# Shaping a nanobody for a DUF5611 protein

A helix-borne phenylalanine sits in a hydrophobic patch on the target, a DUF5611 domain-containing protein from Cuniculiplasma. Arginines and lysines lie nearby.

Target sequence: MREYPVKKGYKTDVSTVMEKVGKFAKDAKANGEIITFTLPGLKKVDVECGKKNLFISTETDETYKEPMNSIKIFNNLLLELTGFDSKERKKRFSKL

Starting nanobody: EVQLVESGGGLVQAGGSLRLSCVASGIDLGGRNVAWYRQPPGNERDWVATIYEILRFYADSVKGRFTVSRDNAKNTLYLQMNSLEPEDTATYYCWDIDEDIWGQGTLVTVSS

Predicted structure:
């Protein structure tokens, strides 16, 4: 899993994160602090709700052929969850 | 100056393995949208794999056999190629999609 910093004022509790994930995926399920769902091109996304940050892992759907669409959706998800867009993550967190 | 330099190509027999490297200078590859493409002799460039943050995507022709990875400390992108077939013969390029920068390529030849 990779650590994703969260902008000040964004909450990382399971119920808040689950509600936000629900805007992107209707199959989301929580097991403890981990929310599991799918996205176009990603057959598994796990979001672990940490105290201050989120921890995320993915498994690619090997049949999916539009990686740019998956990247776009993933960026929109991360903006909703963390408050940082892709530009800010590259600038601030490329070493994580 | 921003550069991408591929290496690790060579001649290998069918069923063999190679590991290609793409070393970046002048930019930090972390968090960037980076891809491997290949150009078979006399053909157009074909997409092979893409890495973006934790996301990894593969063309149908290589999935299960090729693995893309990144070492941020070495600013290096890797392509591990297993179970190579003669149809994998090509010049392999890495491409920083965000900056539209290509490497010079490294030749892979897979013999029967």
């Amino acid at each position: 899993m990779r650590e994703y910093p969260v902008k000040k004022g964004y909450k990382t509790d399971v119920s808040t994160v689950m509600e936000k994930v629900g805007k992107f995926a209707k199959d989301a399920k929580a097991n403890g602090e981990i929310i599991t769902f799918t996205l176009p091109g990603l057959k598994k996304v796990d979001v672990e709700c940490g105290k201050k940050n989120l921890f995320i892992s993915t498994e690619t759907d090997e049949t999916y052929k539009e990686p740019m669409n998956s990247i776009k959706i993933f960026n929109n998800l991360l903006l909703e969850l963390t408050g940082f867009d892709s530009k800010e993550r590259k600038k601030r967190f490329s070493k994580l | 100056e921003v550069q991408l330099v591929e290496s690790g190509g060579g001649l290998v027999q069918a069923g063999g393995s190679l590991r290609l490297s793409c070393v970046a200078s002048g930019i930090d590859l972390g968090g960037r949208n980076v891809a491997w493409y290949r150009q078979p002799p006399g053909n157009e460039r074909d997409w092979v794999a893409t890495i973006y943050e934790i996301l990894r995507f593969y063309a149908d022709s290589v999935k299960g056999r090729f693995t893309v990875s990144r070492d941020n400390a070495k600013n290096t992108l890797y392509l591990q190629m297993n179970s190579l077939e003669p149809e994998d013969t090509a010049t392999y390029y890495c491409w920083d999609i965000d900056e539209d920068i290509w490497g010079q390529g490294t030749l892979v030849t897979v013999s029967s």

All structures, and all judgements of whether binding rises or falls, are computed rather than measured. Numbering is sequential along each chain, not by an antibody scheme. That phenylalanine is target F74. Every mutation is in the nanobody, and each mutant is built from and compared with the working design, the best so far.

## D28G/L55N

In CDR1, D28 bonds to target S94 and K95. In CDR2, L55 nestles against target L42, T58, I71 and F74. What is the expected outcome of D28G/L55N?

Probably greatly diminished binding, with no reliable placement on the target. Losing a salt bridge and making a hydrophobic contact polar could both contribute.

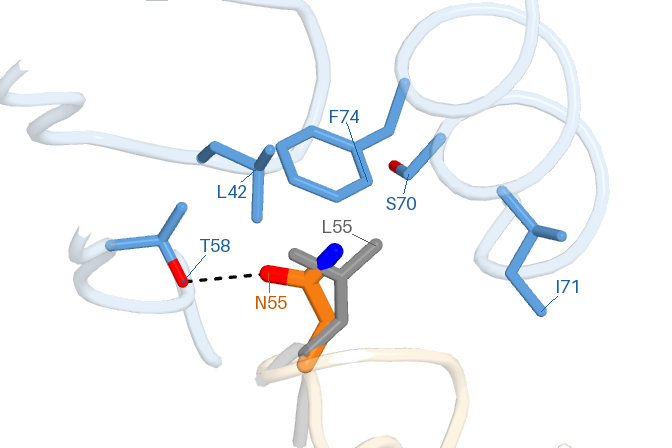
L55N near target L42, I71 and F74, with the old side chain gray, the new one orange and target residues blue. The close-ups each come from a single predicted structure, whose polar contacts are dashed; the description keeps to bonds found in a majority of the models.

## G30R/Y52N

G30 in CDR1 grazes target S94. Y52 in CDR2 rests on target I71 and N75, hydrogen-bonding to the latter. Does G30R/Y52N weaken the interaction?

Yes, sharply, in the prediction, and the binding position becomes uncertain. Asparagine probably cannot replace the ring, while arginine adds positive charge near a basic surface.

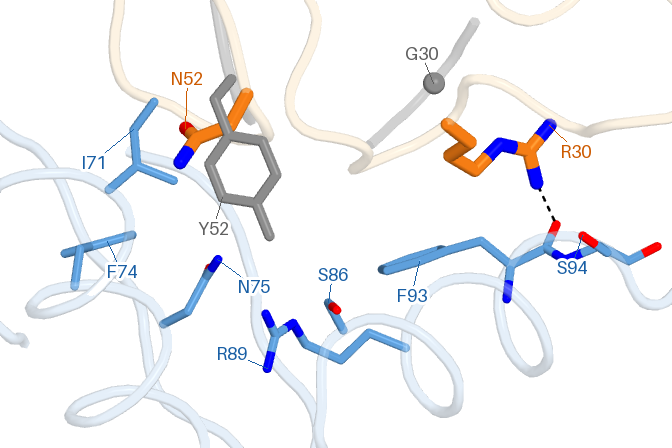
Y52N and G30R near target I71, N75 and S94.

## L55I/R56N

L55 occupies the hydrophobic patch, and its neighbour R56 makes a backbone hydrogen bond with target T60. Is complex formation favoured by L55I/R56N?

It is predicted to be strongly disfavoured, and no dependable arrangement emerges. Isoleucine stays hydrophobic, so its different branching may matter, though R56N could equally be responsible.

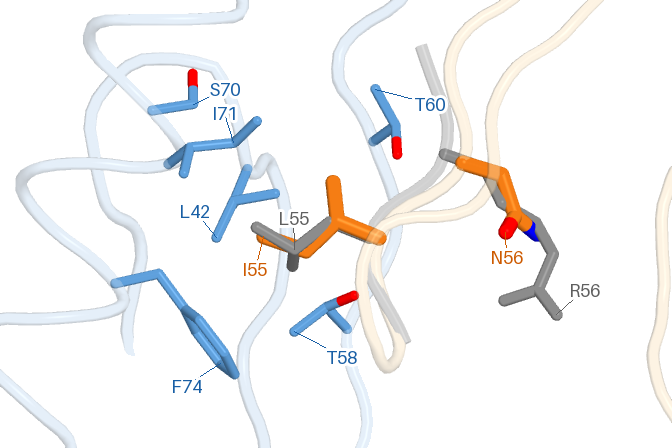
L55I and R56N near target L42, T60 and F74.

## D28Q/G30S/E53S

D28 and G30 meet target S94, with D28 also pairing with K95. E53 in CDR2 forms salt bridges with target R2 and R89 and hydrogen-bonds to Y4. Would you expect D28Q/G30S/E53S to destabilise the complex?

Yes, likely severely; the model cannot place this mutant convincingly. Removing acids that face basic residues is a plausible cause.

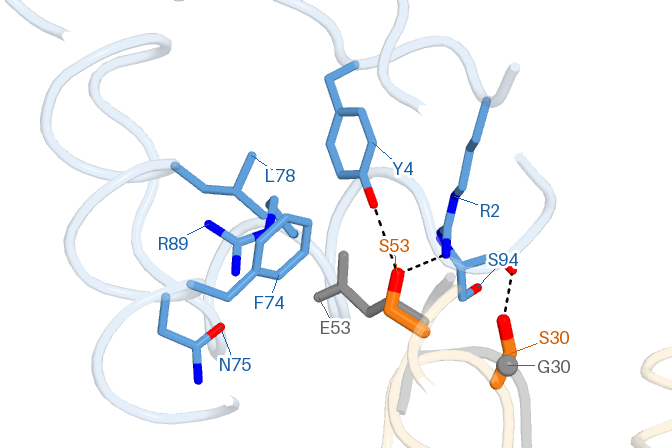
E53S and G30S near target R2, R89 and S94.

## R32L/N33D

In CDR1, R32 leans against target K90, while N33 brushes target M68 and I71. Does R32L/N33D bind more tightly or more loosely?

More tightly, by prediction, so both mutations enter the working design. L32 has no lasting contact, and D33 only skims K90. Binder E53 gains contact with target F74, while D28 loses its bond to S94 and F57 leaves I71. These contacts explain little, but a more negative loop may suit K90.

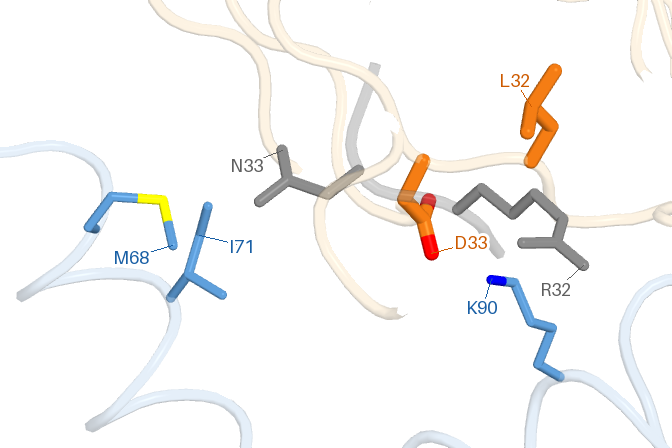
N33D and R32L near target M68, I71 and K90.

## G30P/F57V

G30 lies lightly against target S94, and F57 in CDR2 covers target T60, P67 and S70. What should G30P/F57V do to binding?

Probably diminish it greatly. P30 settles against S94, but V57 retains only P67. Valine seems too small to cover the ring's footprint.

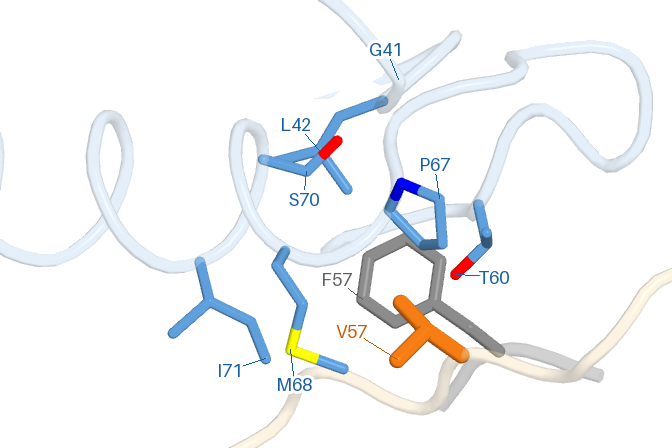
F57V near target T60, P67 and S70.

## I54Q/L55K

I54 in CDR2 contacts target R2, I56, S57, T58 and F74, with L55 beside it in the patch. Does I54Q/L55K weaken the interaction?

Yes, the modelled interaction is far weaker, and the nanobody shifts. Q54 finds no consistent partner, while K55 hydrogen-bonds to T58. Those bonds apparently cannot repay the lost hydrophobic burial.

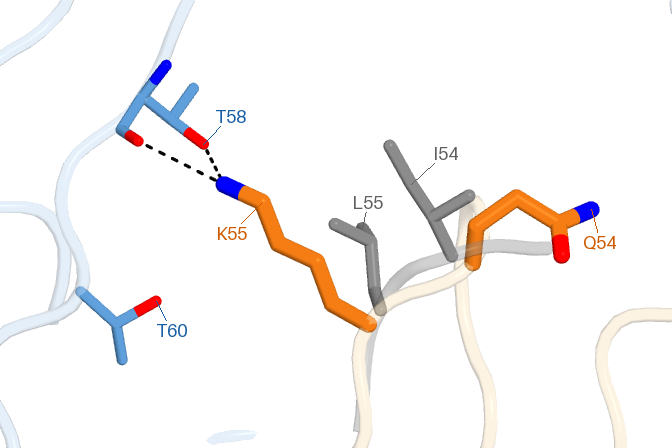
L55K and I54Q near target T58 and T60, with the old binder laid onto the new pose.

## G30L/R56H/F57N

G30 skims target S94, R56 bonds to target T60, and F57 spans T60, P67 and S70. Is complex formation favoured or disfavoured by G30L/R56H/F57N?

Heavily disfavoured in the model, which finds no trustworthy orientation. Replacing the phenyl ring with a small amide is one suspect.

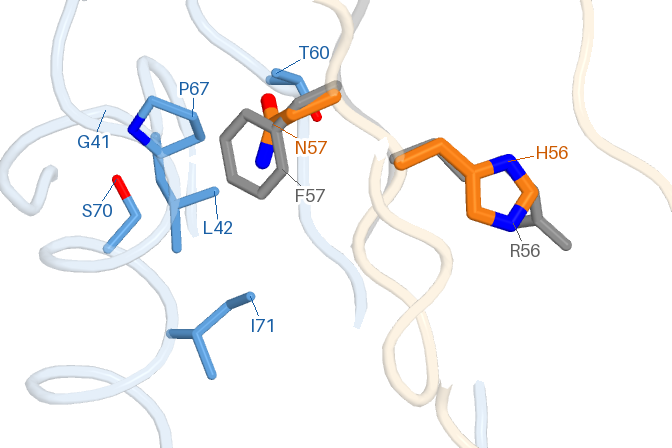
F57N and R56H near target T60, P67 and S70.

## G30I/L55P/R56K

G30 borders target S94, L55 meets target L42, T58, I71 and F74, and R56 bonds to target T60. Would G30I/L55P/R56K destabilise the complex?

Yes, a large loss of stability is expected. I30 reaches target F93 and K56 keeps the backbone bond, but P55 holds only L42 and F74. Proline probably fills the patch less well and may strain the loop.

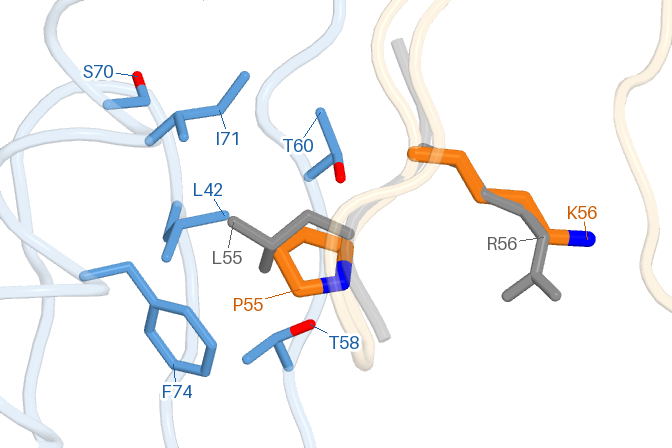
L55P and R56K near target T58, T60 and I71.

## G31N/F57V

G31 in CDR1 brushes target K90 and S94, while F57 lies across target T60, P67 and S70. Does G31N/F57V bind more tightly or more loosely?

Much more loosely, according to the prediction. N31 hydrogen-bonds to target R2 and the F93 backbone, yet V57 again keeps only P67. A large loss in both valine mutants points toward F57V, without isolating it.

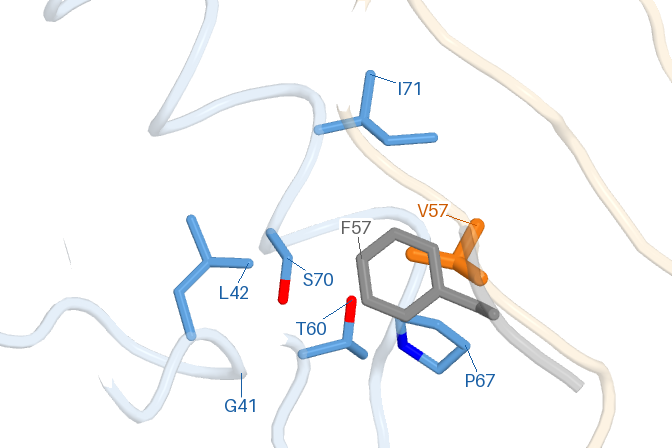
F57V near target T60, P67 and I71.

## R56K/F57S/I97L

R56 and F57 meet the target around T60, and I97 in CDR3 rests on target M68. What is the expected outcome of R56K/F57S/I97L?

Probably far poorer binding, with no credible docked structure. Serine is the most drastic replacement here, and losing the ring may be the main cost.

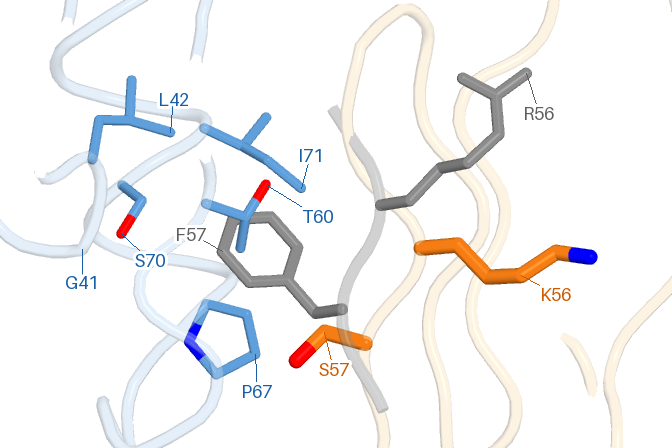
F57S and R56K near target T60, P67 and S70.

## G30F/Y52I/F57W

G30 sits by target S94, Y52 engages target I71 and N75, and F57 covers the area around target P67. Does G30F/Y52I/F57W weaken the interaction?

Yes, drastically in the model, leaving the placement unresolved. Isoleucine cannot supply tyrosine's side-chain hydrogen bond, and the bulkier newcomers may not fit.

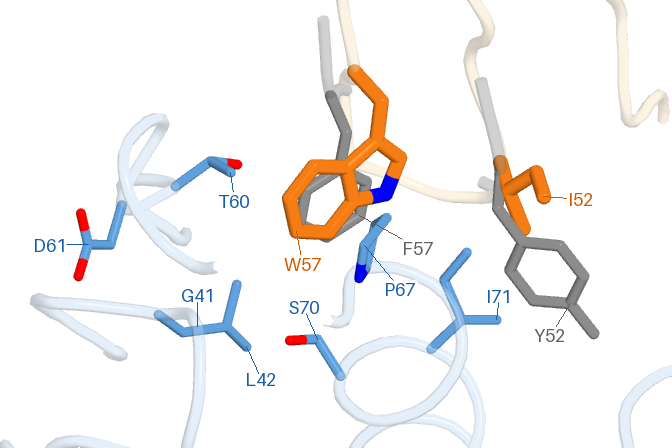
F57W and Y52I near target P67, I71 and N75.

## Y52H/F57I/W95F

Y52 holds target I71 and N75, F57 covers target T60, P67 and S70, and W95 in CDR3 grazes target M68. Is complex formation favoured by Y52H/F57I/W95F?

It is predicted to be disfavoured, though less severely than in the earlier losses. H52 preserves the N75 hydrogen bond and adds target F74. I57 moves toward M68 and I71, and F95 makes no stable contact. Keeping a hydrogen-bonding ring at 52 may soften the damage.

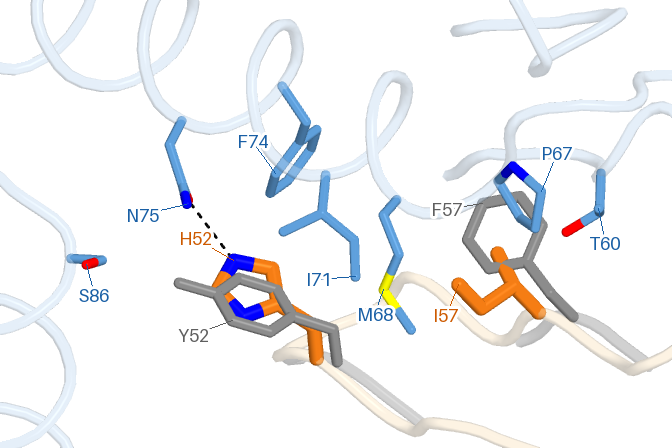
F57I and Y52H near target P67, I71 and N75.

## G31F/Y52K

G31 lightly meets target K90 and S94, while Y52 contacts I71 and bonds to N75 on the target. Would you expect G31F/Y52K to destabilise the complex?

Yes, it is likely much less stable. F31 lies against target R2 and F93. K52 keeps I71 but trades N75 for a hydrogen bond to target S86. Lysine may be a poor substitute for a ring on this basic surface.

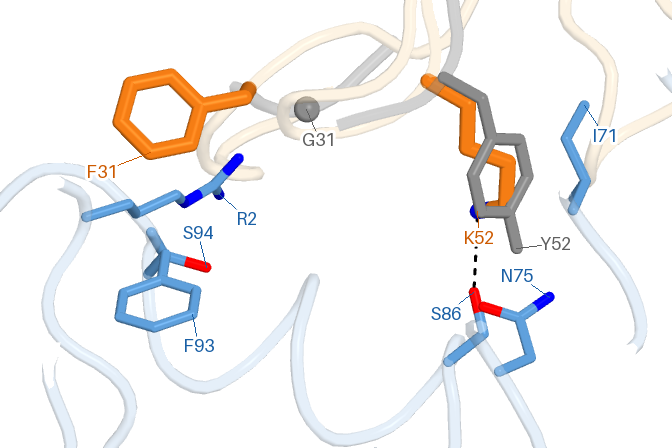
Y52K and G31F near target N75, S86 and F93.

## L29S/G30P/E53D

In CDR1, L29 brushes target K90 and G30 brushes S94. E53 currently contacts target Y4 and F74 and pairs with R89. Does L29S/G30P/E53D bind more tightly or more loosely?

Far more tightly, by prediction, and it becomes the working design. S29 has no regular partner, and P30 rests against K90. D53 pairs with both R2 and R89, hydrogen-bonds to Y4, and fits against Y4 and F74. The shorter acid may position its charge better, and proline may steady CDR1, but their shares cannot be separated. G30P's earlier loss alongside F57V evidently does not rule proline out.

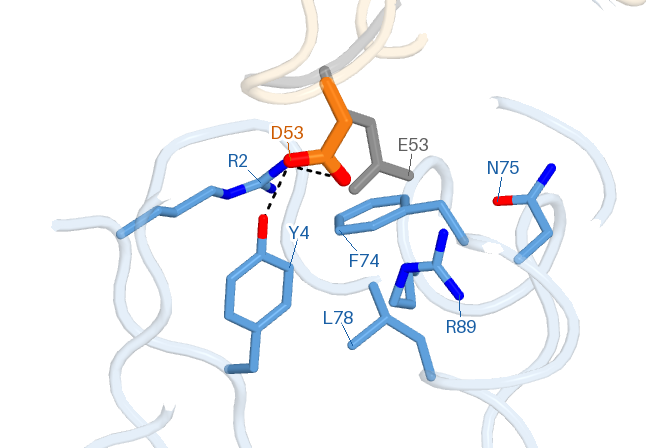
E53D near target R2, Y4, F74 and R89.

## F57I/I97V

F57 still spans target T60, P67 and S70, and I97 contacts target M68. What should F57I/I97V do to binding?

Probably reduce it sharply. I57 meets P67, M68 and I71 instead, V97 loses its hold on M68, and R56's backbone bond to T60 disappears. Hydrophobicity without the original shape seems insufficient.

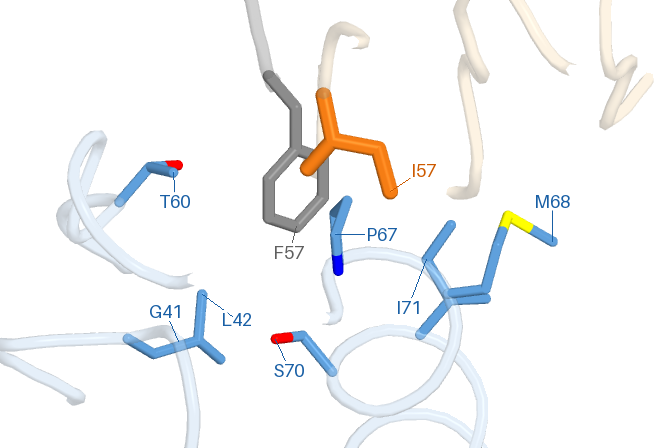
F57I near target T60, P67, M68 and I71.

## Y52W/R56Q/F57N

Y52 bonds to target N75, R56 bonds to target T60, and F57 covers T60, P67 and S70. Does Y52W/R56Q/F57N weaken the interaction?

Yes, a large weakening is predicted. W52 contacts target I71, F74 and N75 but lacks the hydrogen bond. Q56 only grazes T60, and N57 keeps just P67. A larger ring at 52 apparently cannot offset these losses.

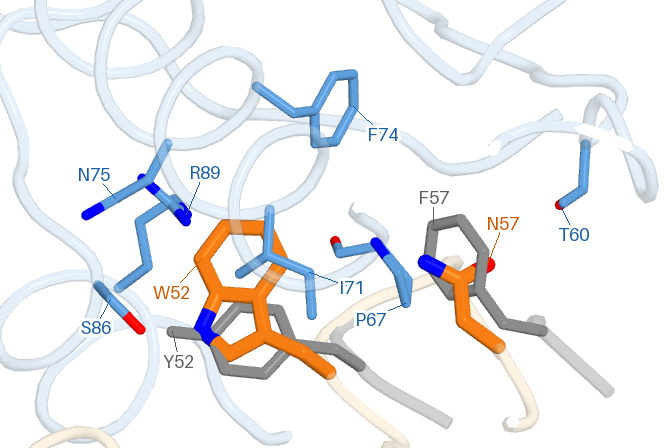
Y52W and F57N near target P67, F74 and N75.

## The resulting design

The best design carries L29S/G30P/R32L/N33D/E53D. It is predicted to bind far better than the start, with a confidently modelled interface in which D33 now forms a salt bridge with target K90.

Final sequence: EVQLVESGGGLVQAGGSLRLSCVASGIDSPGLDVAWYRQPPGNERDWVATIYDILRFYADSVKGRFTVSRDNAKNTLYLQMNSLEPEDTATYYCWDIDEDIWGQGTLVTVSS

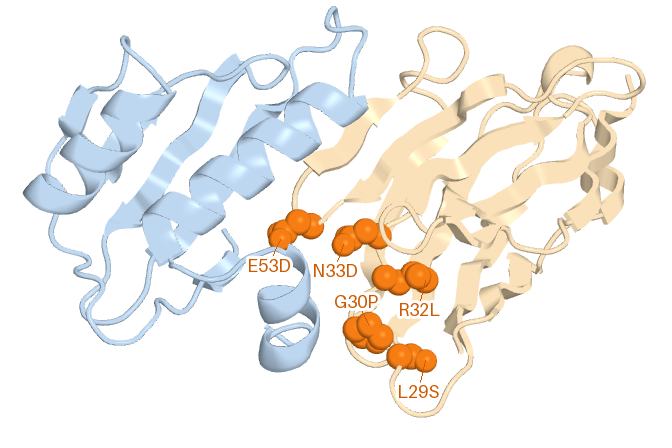
The final complex, with the target pale blue, the binder pale orange and side chains that differ from the start as orange spheres.

## What this target wants

The predictions favour an interface carried by CDR2. Binder I54 and L55 supply fitted hydrophobic side chains around target F74. Y52 offers a ring to target I71 and a hydrogen bond to N75, while F57 covers target T60, P67 and S70. The backbone of R56 bonds to T60, and I97 in CDR3 adds hydrophobic contact with target M68.

Around this core, the predictions favour acids facing the target's basic residues: binder D53 toward R2 and R89, D33 and D98 toward K90, and framework D60 toward K65. Proline at binder position 30 accompanies the largest gain.

They disfavour polar residues at binder positions 54 and 55, loss of the acid at 53, and every replacement tried at 52, 55, 56 and 57, even conservative ones. Since all mutations come in combinations, these preferences for individual positions remain inferences.